A glutamate on a helix of the target, the DUF1499 domain-containing protein from Marinicauda, lies among the CDR2 side chains of a 114-residue nanobody. No binding was measured: every structure and effect described here is a computed prediction.

Target sequence: MTDRPFPLDFSSFTPDPKPRTWLVLPSDFEADAEPDETSSWFEADPQTVLEAFIGAGLDDKRTQLVRRDGLQAELMQKSAIFGFRDYITVEAVSSGAGSQLAVYSRAMVGHWDMNVNKKRVRAWLDETVSRIGAQALGSAK

Starting nanobody: QVQLVESGGGLVQVGGSLRLSCVVSGSVDDIIYIGWYRQAPGKRREMVADIFDSGTAFYAGSVKGRFTISRDNAKKTSYLQMNNVKPEDTGVYYCRLRSDDDYWGQGTQVTVSS

In silico complex, binder last:
Amino acid sequence: MTDRPFPLDFSSFTPDPKPRTWLVLPSDFEADAEPDETSSWFEADPQTVLEAFIGAGLDDKRTQLVRRDGLQAELMQKSAIFGFRDYITVEAVSSGAGSQLAVYSRAMVGHWDMNVNKKRVRAWLDETVSRIGAQALGSAK
Amino acid sequence: QVQLVESGGGLVQVGGSLRLSCVVSGSVDDIIYIGWYRQAPGKRREMVADIFDSGTAFYAGSVKGRFTISRDNAKKTSYLQMNNVKPEDTGVYYCRLRSDDDYWGQGTQVTVSS
């Protein structure tokens, strides 16, 4: 449980089979696992998209950045009452002139997460889109 | 221990400019993330701008084009340049540091008067 692989190999890993995860993969990404959702395409370089996603997560309640290596990062969010730790691993992947994301969000305890991981990933991806749009005038890459 | 001290707040007229500073002191190695947040009376704390160790910056839509975030890694300092300020920019401004842990400053008041 505490021995999570990092970096995570999104092409070959086996997701937790319990219904307490959410997996997003880029379109046409060759992987052993079937994604729950295909990534949107982002009109920005991979580093920028990764950092936008990290920022989206850090803006959420009880969320911390655990580690970062190249174009991959891991975040952790604690539940409000019991402090259960959910982990979110993200990798930015080049896709033409822009980027896509691989995201694996999962609860470490319980059988069913009541769609918490799905809702979190959707919210952070929506904020990632917003951050990419907001960056257009403030920074050059 | 790590401390964040914001400074540069005060009273500023609509359309004016103000520069906030956040100085990090104490034992901190890599500063991955520095963010500026604000809280207006009766409202939730909101992100204003943040900047990563790569130099990439992000801005809330409400301040885009008016505010500029920067950082000086040698001085462990972040700056928020606020130009063309509006009444809705009034609030307490906090800086936030991400290193091994997550740290917040005590805040500095900015009041925009007409």

Numbering runs sequentially along each chain and follows no antibody scheme. The glutamate, target Glu51, initially takes hydrogen bonds from binder Ser54 and Thr56, while binder Phe52 and Phe58 lie against it. Nearby, binder Asp50 pairs with target Arg131, and CDR1 and CDR3 reach target Leu58 and Leu65. Each trial is built on the best design so far, called the baseline, and compared with it. Substitutions are always in the binder.

## Trial 1

Y33S+F52W+G55A is predicted to be unfavorable for binding. In CDR1, Ser33 gives up the tyrosine's contact with target Leu58. In CDR2, Trp52 keeps the phenylalanine's contacts with target Glu51 and Ile54 and adds target Gly55, while binder position 55 stays out of contact. The pose shifts: binder Arg96 gains a salt bridge to target Asp59, but binder Arg98 leaves target Leu65 for Leu58. Either aromatic change could be responsible.

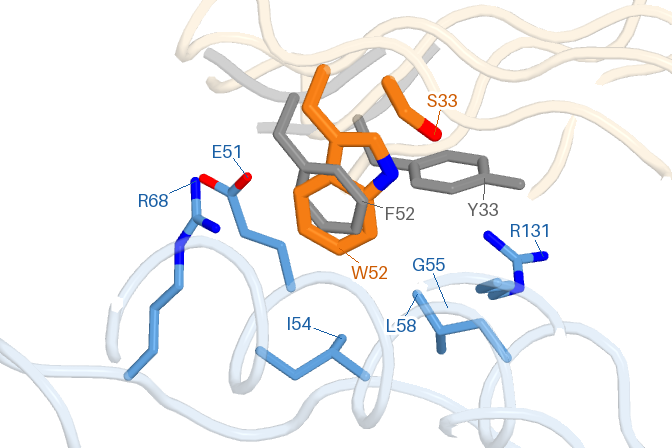
F52W and Y33S near target Glu51, Ile54 and Leu58, with old side chains gray, new ones orange and target residues blue. The close-ups each come from a single predicted structure, whose polar contacts are dashed; a bond that most other predictions lack is treated as absent in the text.

## Trial 2

According to the structural model, S54E greatly decreases binding. The CDR2 serine hydrogen-bonds to target Glu51, and with glutamate in its place no reliable pose emerges. A small donor becomes a longer, negatively charged group that the target's carboxylate probably repels.

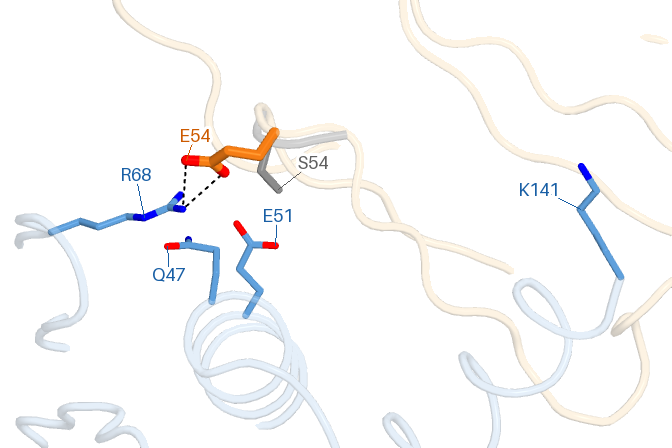
S54E with target Gln47, Glu51 and Arg68.

## Trial 3

The T56P variant is expected to bind far worse than the baseline. Thr56 in CDR2 also donates a hydrogen bond to target Glu51, and the proline variant has no dependable placement. Proline lacks a backbone NH and restricts backbone angles, so it may distort the loop that faces this helix.

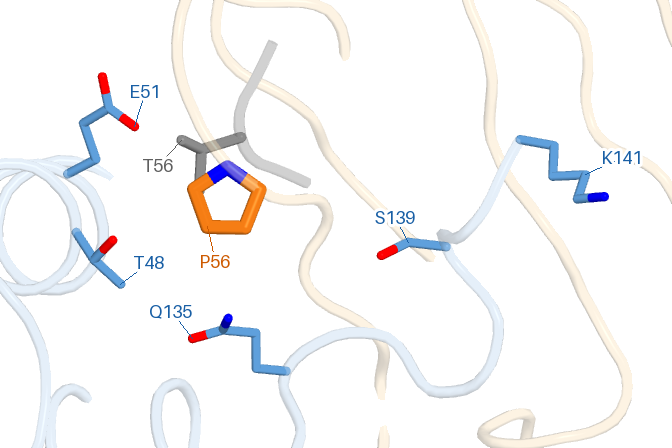
T56P with target Thr48, Glu51 and Gln135.

## Trial 4

For D53E+S54Q, the prediction is strongly unfavorable. Binder Asp53 forms a salt bridge with target Arg68, despite lying near the like charge of target Glu51; Glu53 holds no lasting contact. Binder Gln54 only grazes target Gln47, and the serine's bond to Glu51 is gone. Both side chains keep a similar polarity but grow longer, suggesting that reach matters in this CDR2 turn.

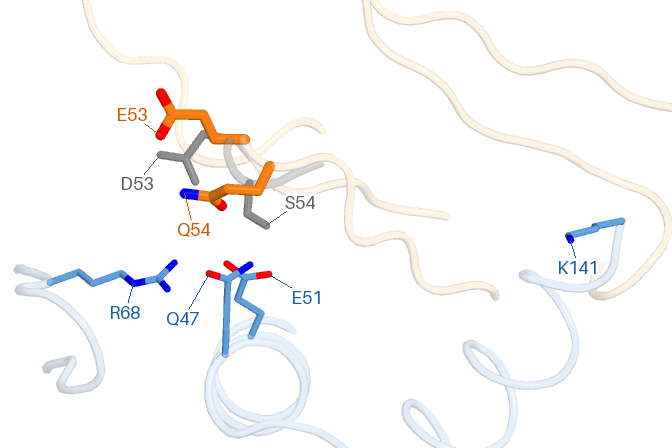
D53E and S54Q with target Gln47, Glu51 and Arg68.

## Trial 5

In the model, A57T+Y59L+R96L decreases binding. Binder Ala57 and Tyr59 merely brush the target's C-terminal stretch, and their replacements make no stable contact. In CDR3, Leu96 cannot supply the arginine's hydrogen bond to the backbone of target Leu58. Binder Arg98 takes over that bond but releases target Leu65, and the bridge from binder Asp53 to target Arg68 disappears. Losing Arg96 is a plausible cause, though it is not tested alone.

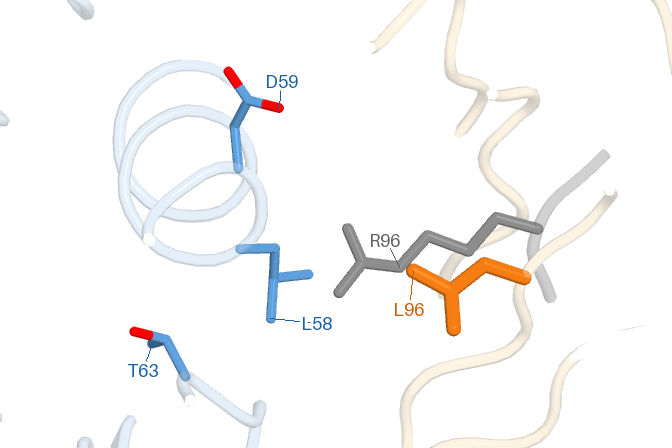
R96L with target Leu58, Asp59 and Thr63.

## Trial 6

The D50Y+T56R+R98T variant is predicted to be a much poorer binder than the baseline. The model cannot place it with confidence. It removes the residues behind the salt bridge to target Arg131 (Asp50), a hydrogen bond to target Glu51 (Thr56) and the hold on target Leu65 (Arg98). With CDR2 and CDR3 disturbed together, the individual costs cannot be separated.

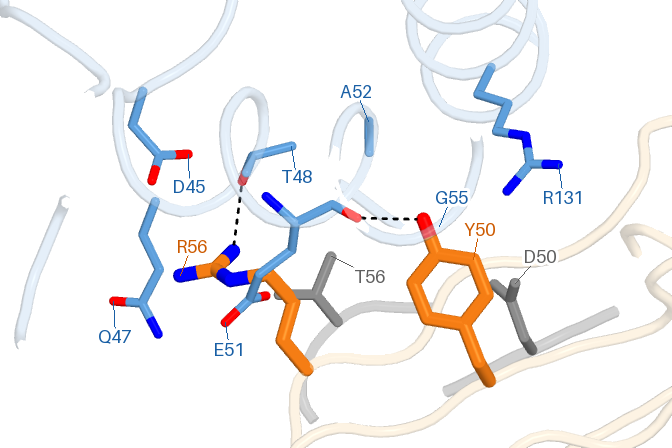
T56R and D50Y with target Thr48, Glu51 and Arg131.

## Trial 7

I32V+G55D+F58L has a strongly unfavorable computed effect, and no convincing complex forms. Binder Phe58 normally spreads across target Thr48, Glu51, Ala52, Arg131 and Gln135, a surface that leucine would probably cover less well. Val32 also shortens the CDR1 side chain resting on target Leu65, and Asp55 puts a charge in place of a flexible CDR2 glycine that makes no contact. Any of these may contribute.

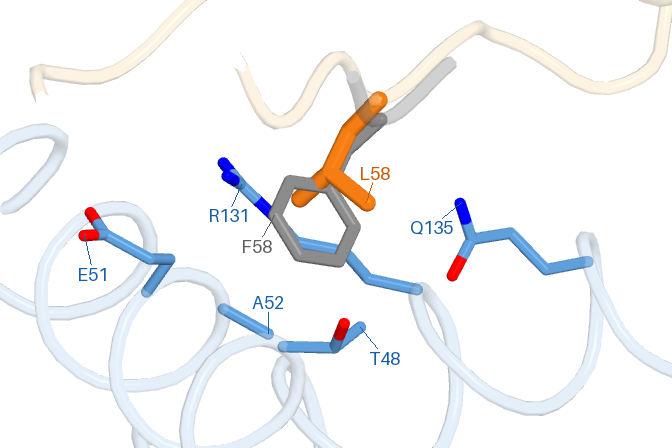
F58L with target Thr48, Glu51, Ala52 and Arg131.

## Trial 8

According to the model, F52Y+Y59N+R96K sharply reduces binding. No pose is trustworthy enough to read new contacts from. Tyr52 adds a hydroxyl to the ring lying on target Glu51 and Ile54, Lys96 replaces the guanidinium that bonds to the backbone of target Leu58, and Asn59 alters a marginal contact. Substitutions that look conservative can still be costly in combination.

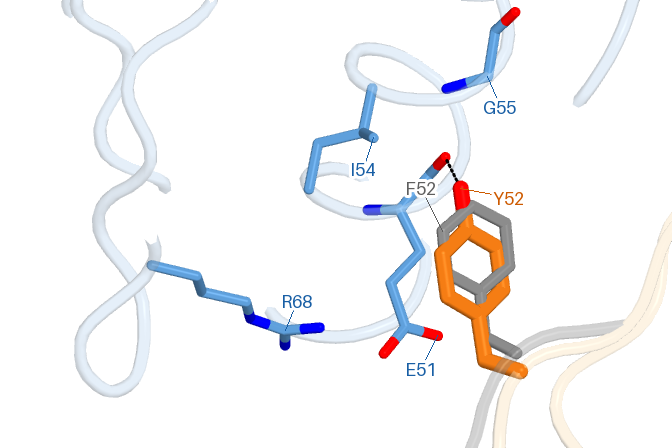
F52Y with target Glu51, Ile54 and Gly55.

## Trial 9

The F52L variant is modelled as a weaker binder than the baseline. Leucine still touches target Glu51 and Ile54, but the surroundings adjust. Binder Phe58 loses target Thr48, and the bond to the backbone of target Leu58 passes from binder Arg96 to Arg98. Since this substitution stands alone, it suggests that the size and flat shape of phenylalanine help seat CDR2 on the helix.

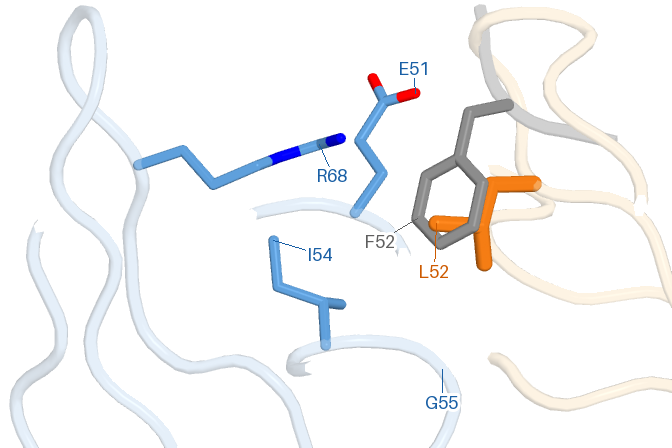
F52L with target Glu51, Ile54 and Gly55.

## Trial 10

D53M+T56P+S99D is predicted to be highly unfavorable, and its position on the target is unresolved. Met53 cannot pair with target Arg68 as the aspartate does, and Asp99 adds a charge at a CDR3 position with no settled contact. T56P has a similarly large effect alone in trial 3, so little can be learned about the other two substitutions.

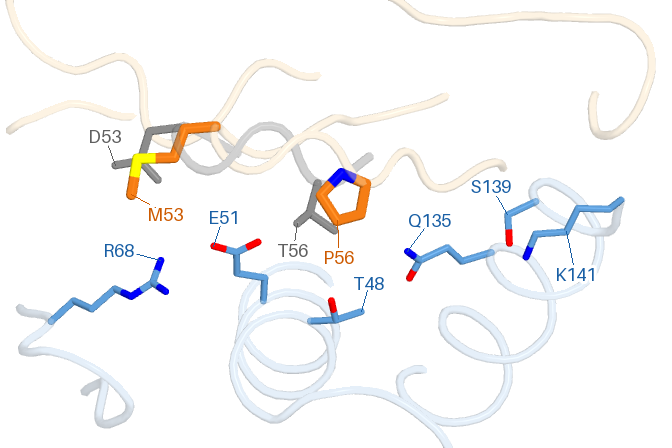
T56P and D53M with target Thr48, Glu51 and Arg68.

## Trial 11

The structural model has I32M+S54R lowering binding. Binder Met32 keeps target Leu65 and also reaches target Arg68. Binder Arg54 trades the serine's hydrogen bond for salt bridges to target Asp45 and Glu51, a hydrogen bond to Thr48, and packing against Gln47 and Glu51. These richer contacts do not explain the result, although immobilizing long, flexible side chains may offset the gains.

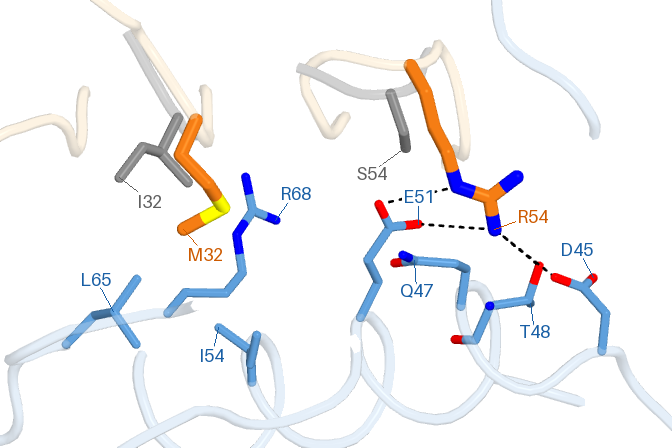
S54R and I32M with target Asp45, Glu51, Leu65 and Arg68.

## Trial 12

The S99A variant is expected to bind better than the baseline. Ser99 in CDR3 has no consistent partner, whereas alanine nestles against target Leu58, Gln64 and Leu65. Binder Ile32 also gains contact with target Arg68. A methyl group probably suits this leucine-rich patch better than a hydroxyl that must shed water to approach it. S99A is carried forward into the baseline.

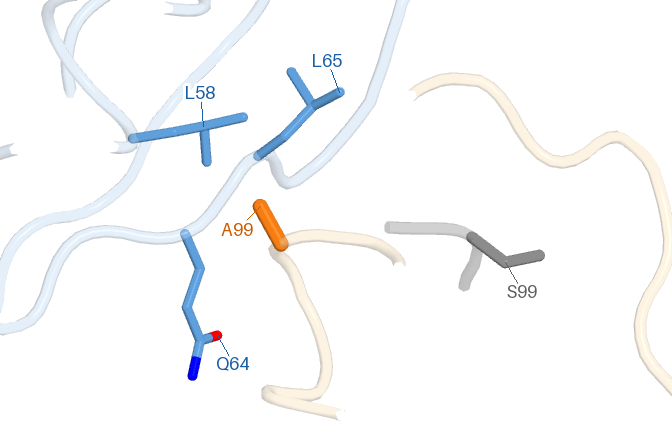
S99A with target Leu58, Gln64 and Leu65, the old binder laid onto the new pose.

## Trial 13

For F52L+D53N, the computed effect is very unfavorable. The variant finds no reliable binding mode. Leu52 removes the ring from target Glu51 and Ile54, which is already costly in trial 9. Asn53 would relieve repulsion from Glu51 but also forfeit the salt bridge to target Arg68. That may deepen the loss, although the baseline has changed since F52L was tried alone.

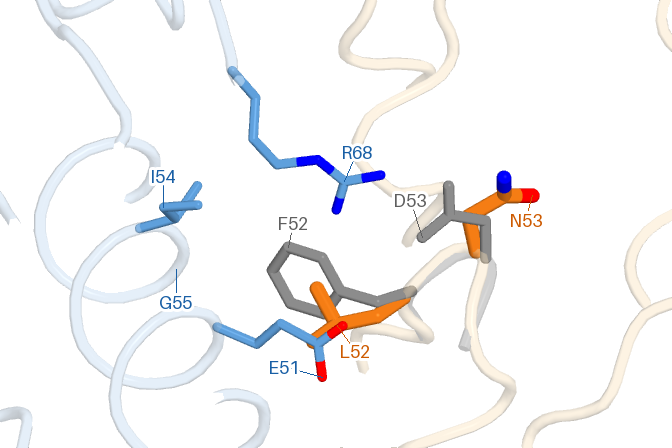
F52L and D53N with target Glu51, Ile54 and Arg68, the variant laid onto the earlier design's pose.

## Trial 14

According to the model, D29S+Y33F+T56I increases binding. Binder Ile56 exchanges the threonine's hydrogen bond to target Glu51 for packing on target Gln47 and Thr48. In CDR1, Phe33 stays on target Leu58 without the hydroxyl, and position 29 remains out of contact.

The pose shifts, bringing binder Ile32 onto target Leu58 and framework Tyr37 into hydrogen bonding and packing with target Asp59. Binder Ile32 and Asp53 both leave target Arg68, and Asp53 moves clear of target Glu51. Better nonpolar packing may outweigh the lost polar bonds, but no single substitution can be credited. All three join the baseline.

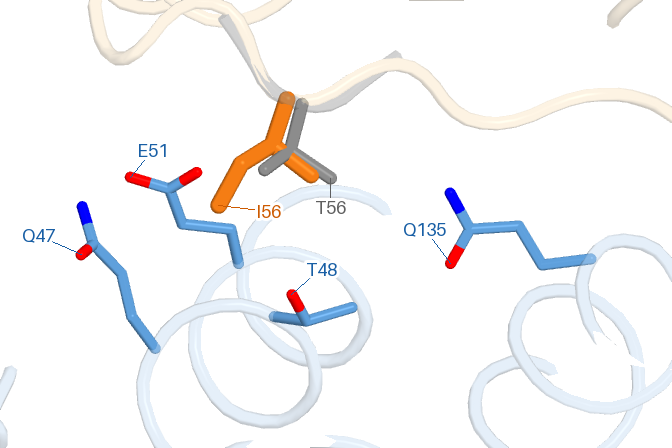
T56I with target Gln47, Thr48 and Glu51.

## Trial 15

The S54D+R98G variant is predicted to bind much more weakly than the baseline. Binder Arg98 now lies on target Leu58 and hydrogen-bonds to the backbone of target Thr63; glycine does neither. The pose changes, and binder Asp54 pairs with target Lys78 and Arg85, leaving Glu51. Binder Ile32 and Tyr37 lose target Leu58 and Asp59, respectively. The new salt bridges probably reflect a binder displaced from its site.

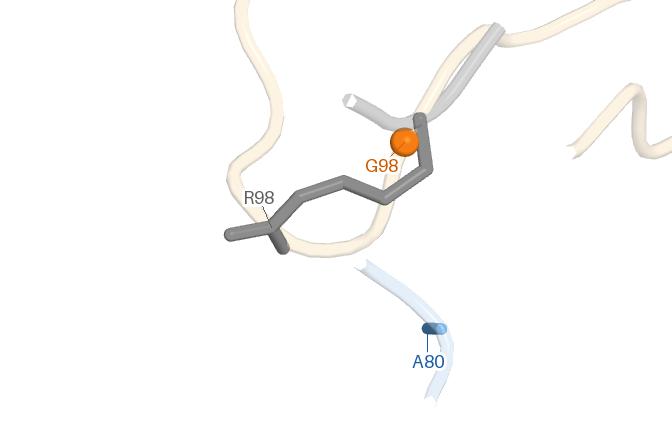
R98G with target Ala80, the old binder laid onto the new pose.

## Trial 16

F52Y+F58I is strongly unfavorable in the prediction, leaving no credible pose. Both CDR2 phenylalanines beside target Glu51 change at once. Position 52 gains a hydroxyl near target Ile54, and position 58 loses the ring that spans target Thr48, Ala52 and Arg131. Branched isoleucine may fit that broad surface poorly, but its effect is not isolated.

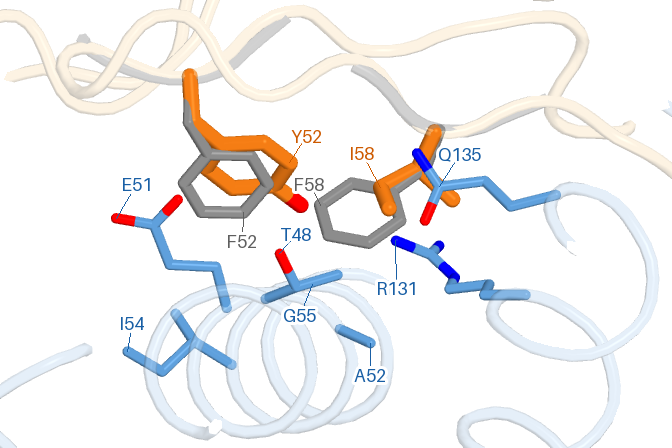
F58I and F52Y with target Thr48, Glu51, Ile54 and Arg131, the variant laid onto the earlier design's pose.

## Trial 17

In the structural model, D30N+A57I improves binding. Position 30 in CDR1 has no steady contact before or after, and Ile57 in CDR2 loses the alanine's slight touch on target Gln135. The contacts offer no explanation, though removing a negative charge or stabilizing the binder's own conformation might help. Both substitutions enter the baseline.

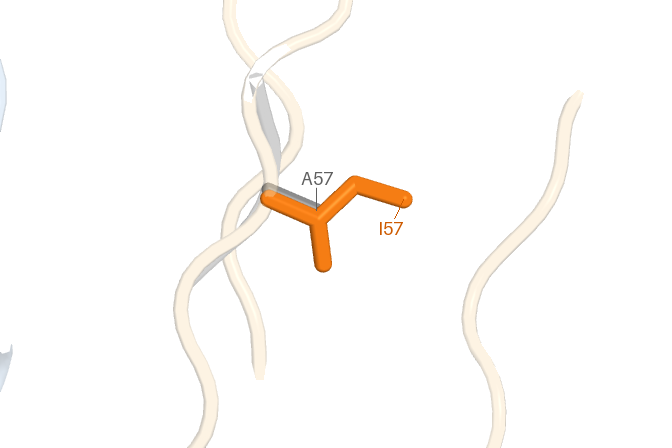
A57I, with no target residue close enough to be drawn.

## Trial 18

The I56Y+F58W variant is computed to be a far worse binder than the baseline. It cannot be placed reliably. Binder Ile56 sits on target Gln47 and Thr48, and binder Phe58 covers Thr48, Glu51, Ala52 and Arg131 next to it. Enlarging both neighbors may crowd the same stretch of helix.

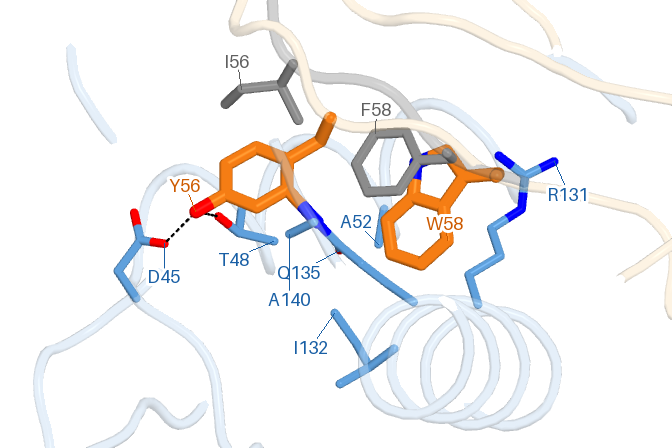
F58W and I56Y with target Thr48, Ala52 and Arg131.

## The best design

The best design comes from trial 17 and carries D29S+D30N+Y33F+T56I+A57I+S99A. It is predicted to bind far better than the starting nanobody, and its interface is modelled with confidence.

Final sequence: QVQLVESGGGLVQVGGSLRLSCVVSGSVSNIIFIGWYRQAPGKRREMVADIFDSGIIFYAGSVKGRFTISRDNAKKTSYLQMNNVKPEDTGVYYCRLRADDDYWGQGTQVTVSS

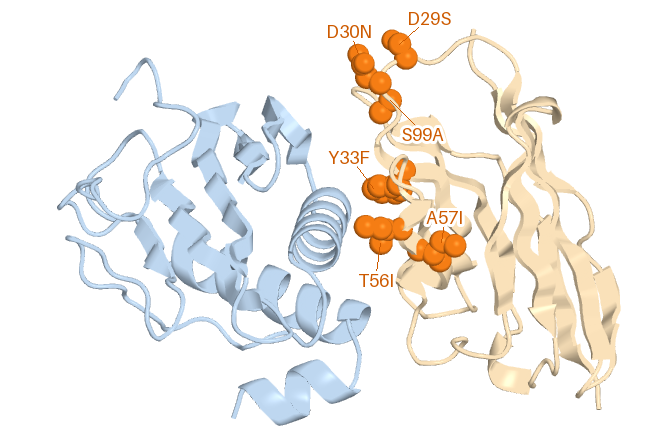
The final complex, with the target pale blue, the binder pale orange and side chains that differ from the start as orange spheres.

## What the predictions favor

On the target's Glu51 helix, the predictions favor phenylalanine at binder positions 52 and 58, a small neutral hydrogen-bond donor such as serine at 54, and a medium-sized nonpolar side chain such as isoleucine at 56. The evidence is most direct for Phe52 and Ser54, each of which is changed alone. Target Arg131 takes a salt bridge from binder Asp50 and packing from binder Met47 and Phe58.

Around target Leu58 and Leu65, the favored surface is nonpolar, supplied by binder Ile32 and Phe33. Alanine is preferred to serine at binder position 99, although its contacts do not persist in the final model. Polar groups ring this patch. Binder Tyr37 and Arg96 engage target Asp59, and binder Arg96 and Arg98 bond to the backbones of target Leu58 and Thr63, respectively.

The predictions argue against proline at binder position 56 and against acidic or long side chains at 54. Every variant that replaces Phe52, Phe58, Arg96 or Arg98 fares worse, though mostly alongside other changes. Extra salt bridges are a poor guide to predicted affinity here: the models favor well-fitted packing that keeps the binder on both the Glu51 helix and the leucine patch.